The target was an HxlR-type helix-turn-helix domain protein, from a family of DNA-binding regulators. The sequence used may be only one domain of it.

Target sequence: MTSLSTCAAGRPHDVYDAQCPCRGILDLLADKWSALILGALEGGPMRFGELKRKLEGISPKVLTSCLRRLEDRDLVAREIFAEVPARVEYSLTALGADAAKPLQSLRDWVESNIQRFPDL

Starting nanobody (VHH) sequence: QVQLQESGGGLVQAGGSLRLSCAASGSTSILYQMGWYRQAPGKQRELVAHSRYNGRTRYADSVKGRFTISRDNAKNTVYLQMNSLKPEDTAVYYCNAFEDPGADEVEVYWGQGTQVTVSS

Co-folded model of the target and the binder:
């Protein structure tokens, strides 16, 4: 049996189980930059510089790292066009688009309820 | 240094088929993206198709439904099956490849090109 398909001993996936692989996925999706990247890409493919500008405050190093982690999990894909200079676009995969939906709900809630948080 | 070797070009009658191959040497890892561009006399080089290491593909509108790109990651080899060829497909076909890109810089490799001529 693989450790990737179920938690230890074949138990159902449970994010509260420290040995469950779903914890790593939850950690990735709960990262603020990862969540914002997935949200930004809902509007279509973007270049690195466009993402960097949209995600105000992110450094190029952090953006690169986040995009790599998302790509490693097949949530984001790179596409390269051999222009001069080469054009690189990032986009959501089908899995990434699915994952972006619950994150959209979280973002929507925060934006709709921000006035309920004092002294920001 | 990655080197690309194309093969499979030639002369074919309209309606016929050709299969192009491009093998990469000099890389110790799977190339991130491999593909085909073409250039007809007096025209700019244009994308025909490309395939990422994870199987995702893109085709130019003019070849959708007629051409199929595939790759063998273990051999770092990309193939282009060209069916229902038209005289308009006459061009020099260039293989290209990208290594796993870092931040926003990519290393682009090109083959020498192979001539495809479609007679009416």
């Amino acid at each position: 049996m693989t450790s990737l398909s179920t938690c230890a001993a074949g138990r159902p996936h449970d994010v509260y189980d420290a040995q469950c692989p779903c914890r790593g996925i939850l950690d990735l999706l709960a990262d603020k930059w990862s969540a914002l990247i997935l949200g930004a890409l809902e509007g279509g493919p973007m270049r690195f510089g466009e993402l960097k500008r949209k995600l105000e405050g992110i450094s190029p190093k952090v953006l690169t790292s986040c995009l790599r982690r998302l790509e490693d999990r097949d949530l984001v894909a790179r596409e390269i066009f051999a222009e001069v200079p080469a054009r690189v676009e990032y986009s959501l995969t089908a899995l990434g688009a699915d994952a972006a939906k619950p994150l959209q709900s979280l973002r929507d809630w925060v934006e709709s309820n921000i006035q309920r948080f004092p002294d920001l | 240094q990655v080197q690309l070797q194309e093969s499979g070009g030639g002369l074919v009658q309209a309606g016929g088929s050709l299969r192009l191959s491009c093998a990469a040497s000099g890389s110790t890892s799977i190339l991130y993206q491999m593909g085909w561009y073409r250039q007809a006399p007096g025209k700019q080089r244009e994308l025909v198709a490309h395939s990422r290491y994870n199987g995702r593909t893109r085709y130019a509108d003019s070849v959708k439904g007629r051409f199929t790109i595939s790759r063998d990651n273990a051999k770092n080899t990309v193939y282009l099956q060209m069916n229902s060829l038209k005289p308009e497909d006459t061009a020099v076909y260039y293989c290209n490849a990208f290594e796993d890109p870092g931040a926003d810089e990519v290393e682009v490799y090109w083959g020498q090109g192979t001539q495809v001529t479609v007679s009416s």

The site spanned target strand residues A77 to F81, V88 and Y90, helical residues F48, T64, R68, E71 and D72, and loop residues D74, A82, A86 and T93. Numbering ran sequentially along each chain, with no antibody scheme. All structures and effects here came from a predictive model, and real binding may differ.

At the start, nanobody Q33, Y37, H50 and R52 hydrogen-bonded to the target backbone between R78 and A82, while R58 and D100 formed salt bridges with target E79 and R68. A script made each step's substitutions in the incumbent, the best design so far, which was replaced only when outranked. Substitutions always refer to the nanobody.

Step 1, Y32F/H50I/Y53K, ranked far lower than the starting design. Y32 in CDR1 had hydrogen-bonded to target E71, and H50 in CDR2 to E79 and the I80 backbone, whereas Y53 only grazed E71. Neither phenylalanine nor isoleucine could supply those bonds, a possible reason why the model could not place the variant reliably.

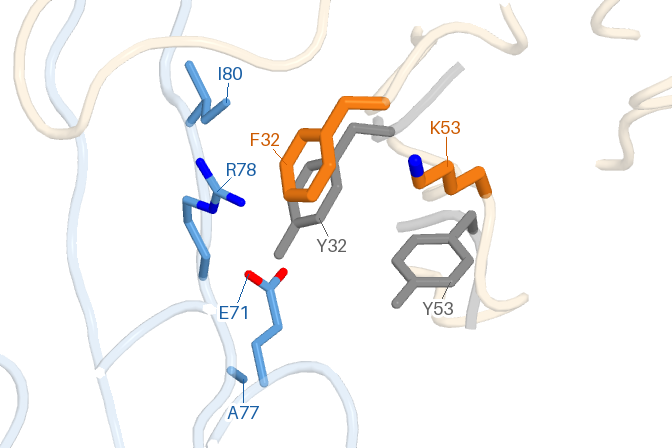
Y32F and Y53K near target E71, R78 and I80, with old side chains gray, new ones orange and target residues blue. Only one of the repeated predictions is pictured each time, with dashes for its possible hydrogen bonds; the description keeps to bonds found in a majority of the models.

Step 2, Y32N/F98I/G102Q, was expected to reduce affinity. It removed the Y32 ring from target E71, R78 and I80, and the F98 ring in CDR3 from I80 and A82; G102 had no lasting contact. Thinner cover over I80 may have mattered, but the binding geometry was uncertain.

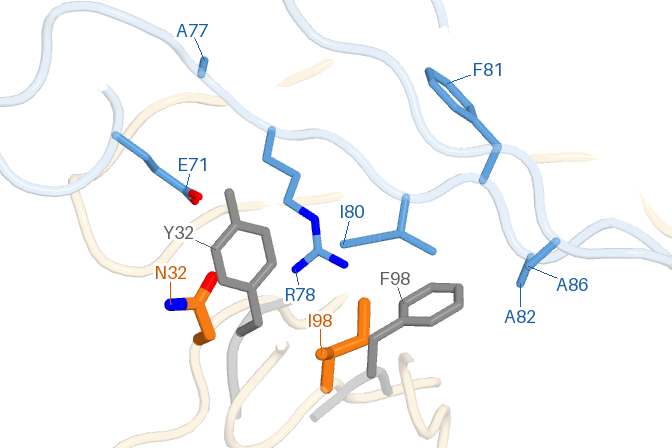
Y32N and F98I with target E71, R78, I80 and A82.

Step 3, N54T/F98W/D100N/P101V, was predicted to bind much more weakly. D100N removed the charge that paired with target R68, P101V altered a residue whose backbone bonded to R68 and R78, and F98W added bulk beside I80. N54 had no stable partner. No dependable complex emerged to separate these effects.

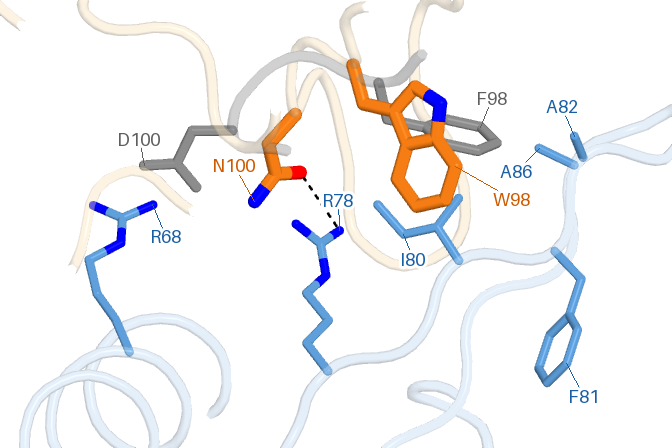
F98W and D100N with target R68, R78, I80 and A82.

Step 4, G102Q/D104L, ranked higher and became the incumbent. In CDR3, L104 lay against target F48 as the aspartate had, and Q102 brushed T64. Leucine may have suited the aromatic ring better than a short carboxylate. However, nanobody R52 and P101 lost their packing against target R78, so the contacts did not clearly explain the gain.

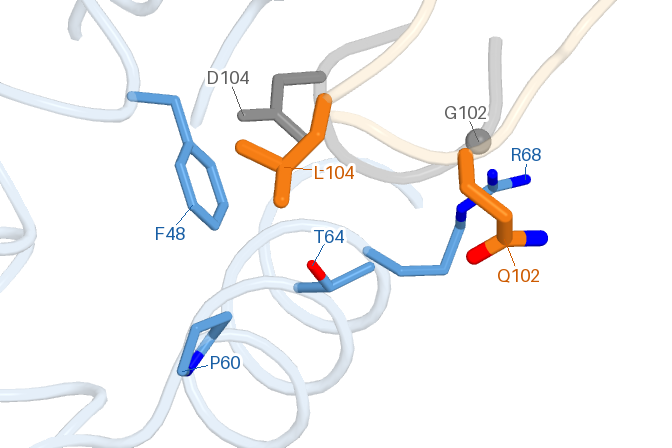
D104L and G102Q near target F48, T64 and R68.

Step 5, Y32V/R52N/R56H/L104E, was expected to enhance affinity and was carried forward. V32 gave up tyrosine's hydrogen bonds to target E71 and the R78 backbone, and N52 lost arginine's bond to that backbone, leaving both with only light contact. H56 in CDR2 kept the contact with target T93 and added packing and a hydrogen bond to D74. E104 still rested on F48.

The D74 bond may have offset the losses, though it was not tested alone. Evidently the bonds from Y32 and R52 were dispensable in this combination. Leucine was not required at 104 either, where glutamate's longer chain could also offer F48 some nonpolar surface.

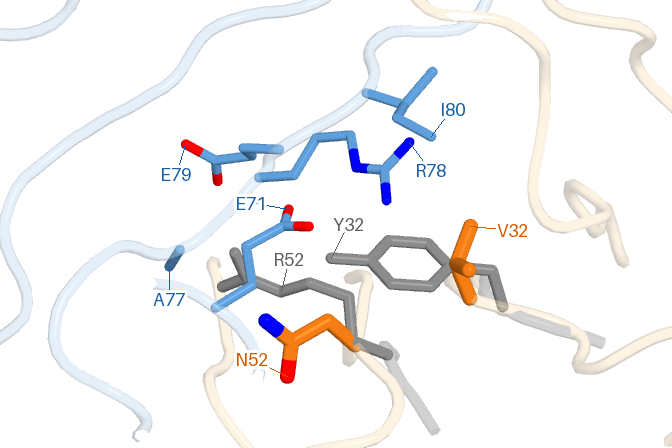
Y32V and R52N with target E71, R78, E79 and I80.

Step 6, V32I/F98R, was far inferior by the score, with no trustworthy placement. V32 had only skimmed target R78 and I80, and isoleucine was a small change. The likelier cause was F98R, which put a charged side chain where a ring had covered the nonpolar I80 and A82.

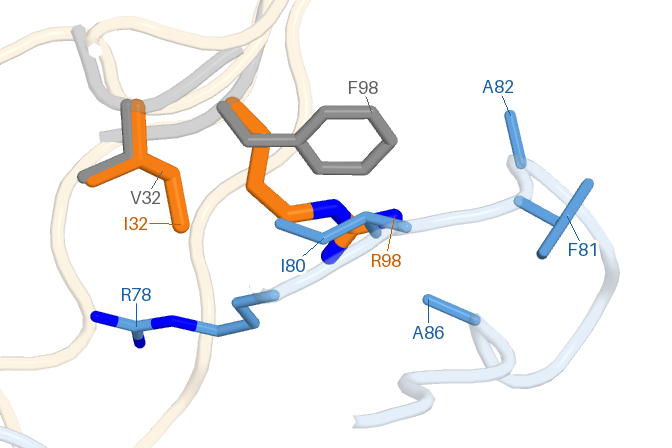
F98R and V32I overlaid on the earlier pose, with target R78, I80 and A82.

Step 7, Q33K/N54H/D100N, ranked much lower. Q33 in CDR1 had lain along target I80 and bonded to its backbone, and D100 by then paired with both R68 and R78. N54 was at the margin, near E71 and D74. Adding a positive charge and removing a negative one near these arginines was plausibly unfavorable, although the model settled on no arrangement.

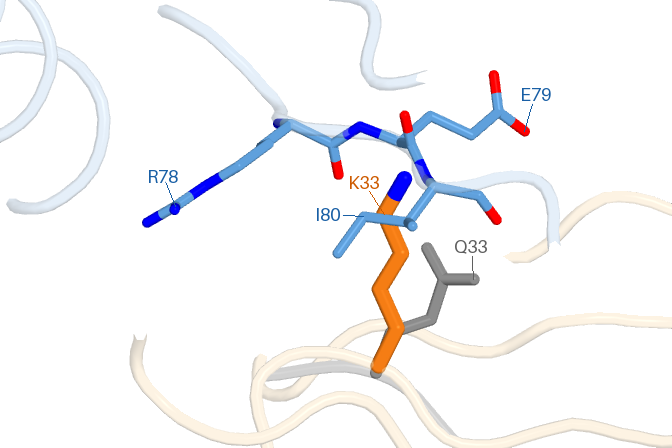
Q33K overlaid on the earlier pose, with target R78, E79 and I80.

Step 8, Q33L/H56R/R58K/E104D, was expected to reduce affinity sharply. Leucine could not make Q33's hydrogen bond, and position 56 reverted to a residue that had not engaged target D74. R58K kept the charge for E79 but removed the flat guanidinium group, a good partner for F81, while E104D shortened the side chain at F48. With the complex unresolved, any of these could have contributed.

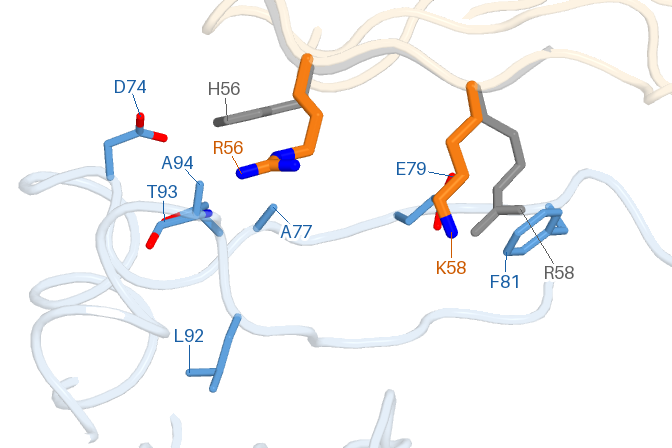
H56R and R58K overlaid on the earlier pose, with target D74, E79, F81 and T93.

Step 9, N52D/R58V/N96W/F98W, was predicted to bind far more weakly, and its orientation was uncertain. Valine could not replace R58's salt bridge to target E79, and N52D brought an acid near that same stretch. The tryptophans may also have crowded target A82, which F98 had contacted and N96 had just reached.

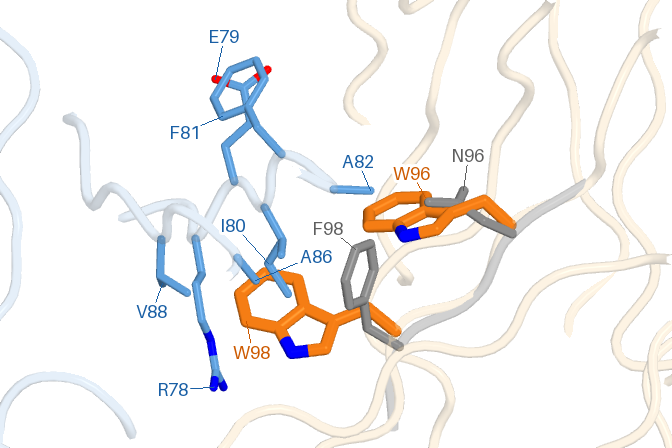
F98W and N96W overlaid on the earlier pose, with target I80, F81 and A82.

Step 10, Q33L/R58K/Q102G/V108A, ranked far below the incumbent and gave no reliable structure. Q102 no longer had a persistent contact, and V108 only grazed target A82 and A86. The pair shared with step 8, Q33L/R58K, was therefore the more probable cause, since both residues had gripped the target strand.

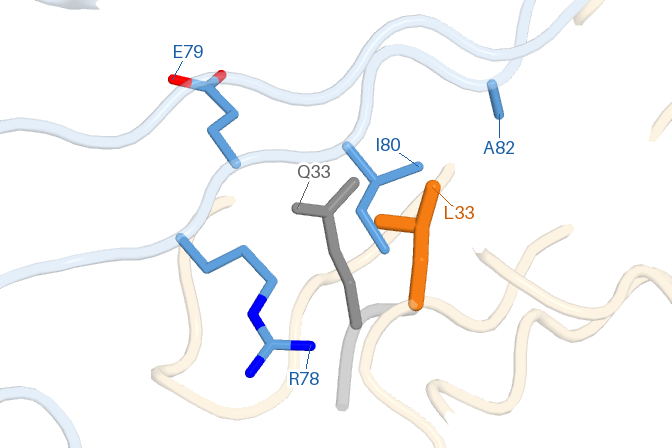
Q33L with target R78, E79, I80 and A82.

Step 11, N52D/F98Y/A103I, was inferior by the score. Y98 stayed on target I80 and hydrogen-bonded to the A82 backbone, I103 met T64 and R68 where alanine had met F48, and D52 remained peripheral. Elsewhere, nanobody L47 lost contact with target F81, H50 lost its bond to the I80 backbone, and P101 lost its bond to R68. The bulkier isoleucine may have shifted CDR3, or the added acid may have been unwelcome near E79.

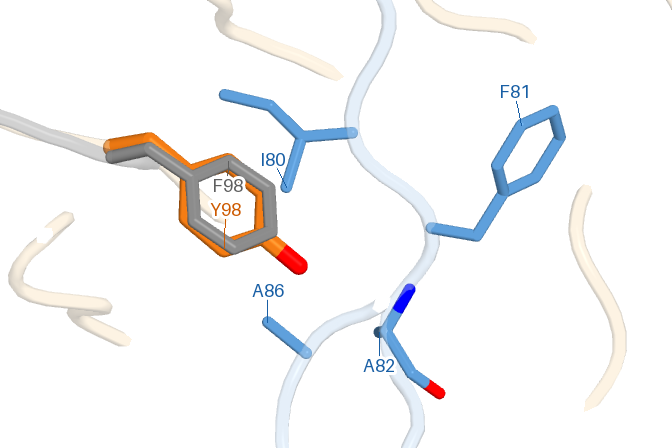
F98Y with target I80, F81, A82 and A86.

Step 12, R58H/D100Q/A103S, was expected to reduce affinity greatly. H58 hardly reached target E79 and F81, Q100 made only a hydrogen bond to R78, and S103 left F48. Nanobody H50 also lost its packing with E79 and its bond to I80, although H56 gained contact with A77. The salt bridges from both 58 and 100 were gone, the most natural explanation for the drop.

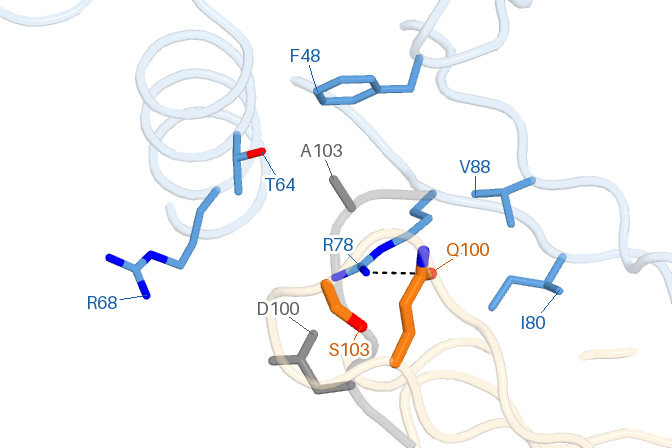
D100Q and A103S with target F48, T64, R68 and R78.

Step 13, Q33L/P101L/E104D, ranked much lower and could not be positioned with confidence. P101's backbone had bonded to target R68, and E104 had lain against F48. As in steps 8 and 10, leucine removed Q33's means of bonding to the I80 backbone. That recurrence pointed to Q33, though shortening E104 may also have cost something.

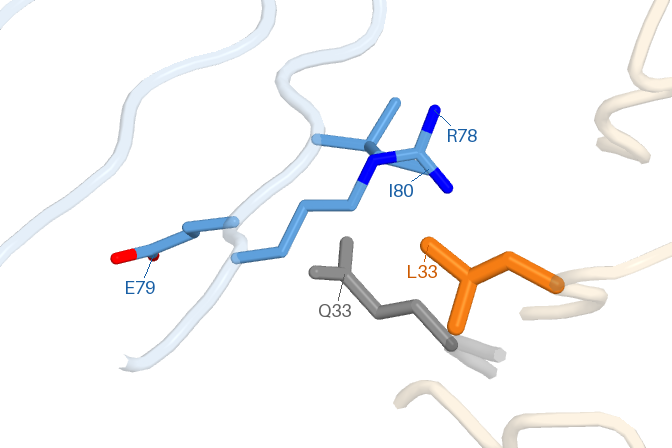
Q33L with target R78, E79 and I80.

Step 14, H50Y/N52K/H56N, was predicted to bind much more weakly. It replaced both CDR2 histidines, H50 against target E79, I80 and F81, and H56 against D74 and T93, along with the lightly engaged N52. Tyrosine may have been too large and asparagine too short to keep those bonds, but there was no credible geometry to check.

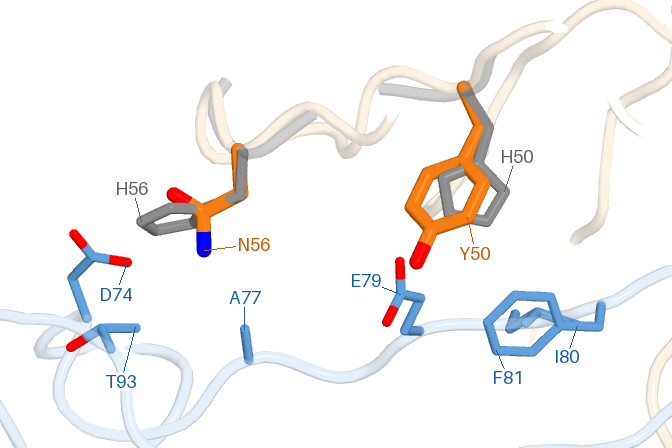
H50Y and H56N overlaid on the earlier pose, with target D74, E79, F81 and T93.

Step 15, F98Y/Q102G/E107K, was superior by the score and became the incumbent. Y98 kept a ring on target I80 but no longer contacted A82, G102 brushed T64, and K107 had no regular partner. The contacts did not account for the improvement. The same L47, H50 and P101 interactions vanished as in step 11, suggesting that neither their loss nor F98Y alone explained that earlier decline.

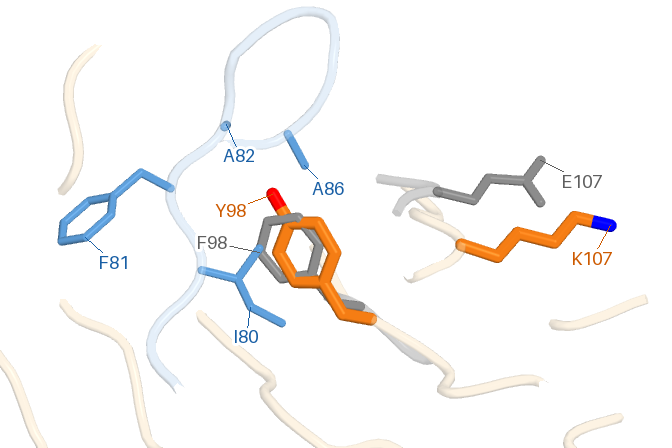
F98Y and E107K with target I80, F81, A82 and A86.

Step 16, Y53K/P101L/V106L, was expected to enhance affinity and was kept. K53 came within light contact of target E71 and D72, acids that could favor a lysine. L106 lay against target I80 as valine had, and L101, like the proline by then, made no lasting contact. Nanobody E104 gained hydrogen bonds to target T64 and Y90, perhaps because CDR3 had settled differently. No single substitution could be credited, but Y53K and P101L, both seen in lower-ranked variants, were tolerated here.

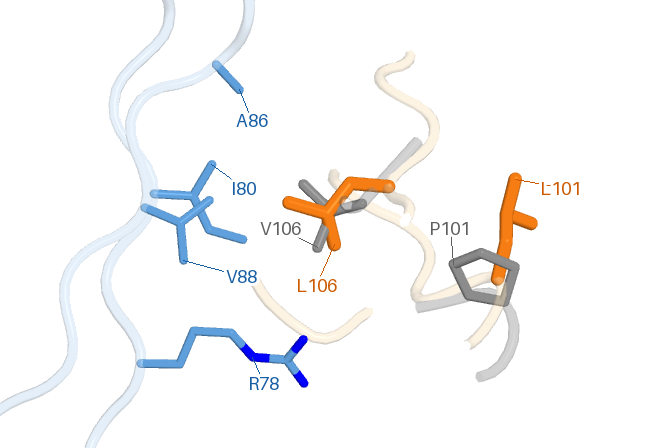
V106L and P101L with target R78, I80, A86 and V88.

The step 16 design was the best overall. It ranked far higher than the start, had a confidently predicted interface, and carried Y32V/R52N/Y53K/R56H/F98Y/P101L/D104E/V106L/E107K.

Final sequence: QVQLQESGGGLVQAGGSLRLSCAASGSTSILVQMGWYRQAPGKQRELVAHSNKNGHTRYADSVKGRFTISRDNAKNTVYLQMNSLKPEDTAVYYCNAYEDLGAEELKVYWGQGTQVTVSS

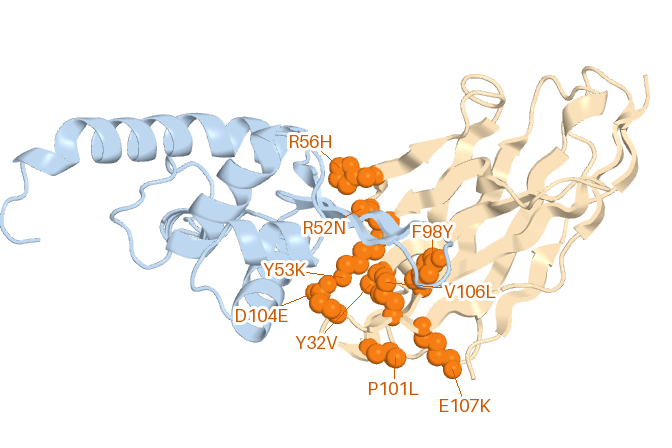
The final complex, with the target pale blue, the nanobody pale orange and side chains changed from the start as orange spheres.

The predictions favored a binder that gripped target E79 to A82 with both polar and nonpolar contacts. Nanobody Q33 and framework Y37 hydrogen-bonded to the backbone of target I80 and A82, while H50 and R58 engaged E79 and lay against F81. An aromatic residue at 98 and an aliphatic one at 106 covered I80, and framework W110 covered A82.

Around that core, the model favored complementary charges and hydrogen bonds. Nanobody D100 paired with target R68 and R78, and E104 reached F48, T64, Y90 and R68. H56 bonded to target D74 and N54 to the E71 backbone. Nanobody positions 32, 52, 53, 101 and 102 accepted quite different side chains.

The predictions argued against replacing Q33, H50 or R58, neutralizing D100, or putting anything but phenylalanine or tyrosine at 98. Every such variant ranked lower, although each also carried other substitutions, so these preferences remained inferences.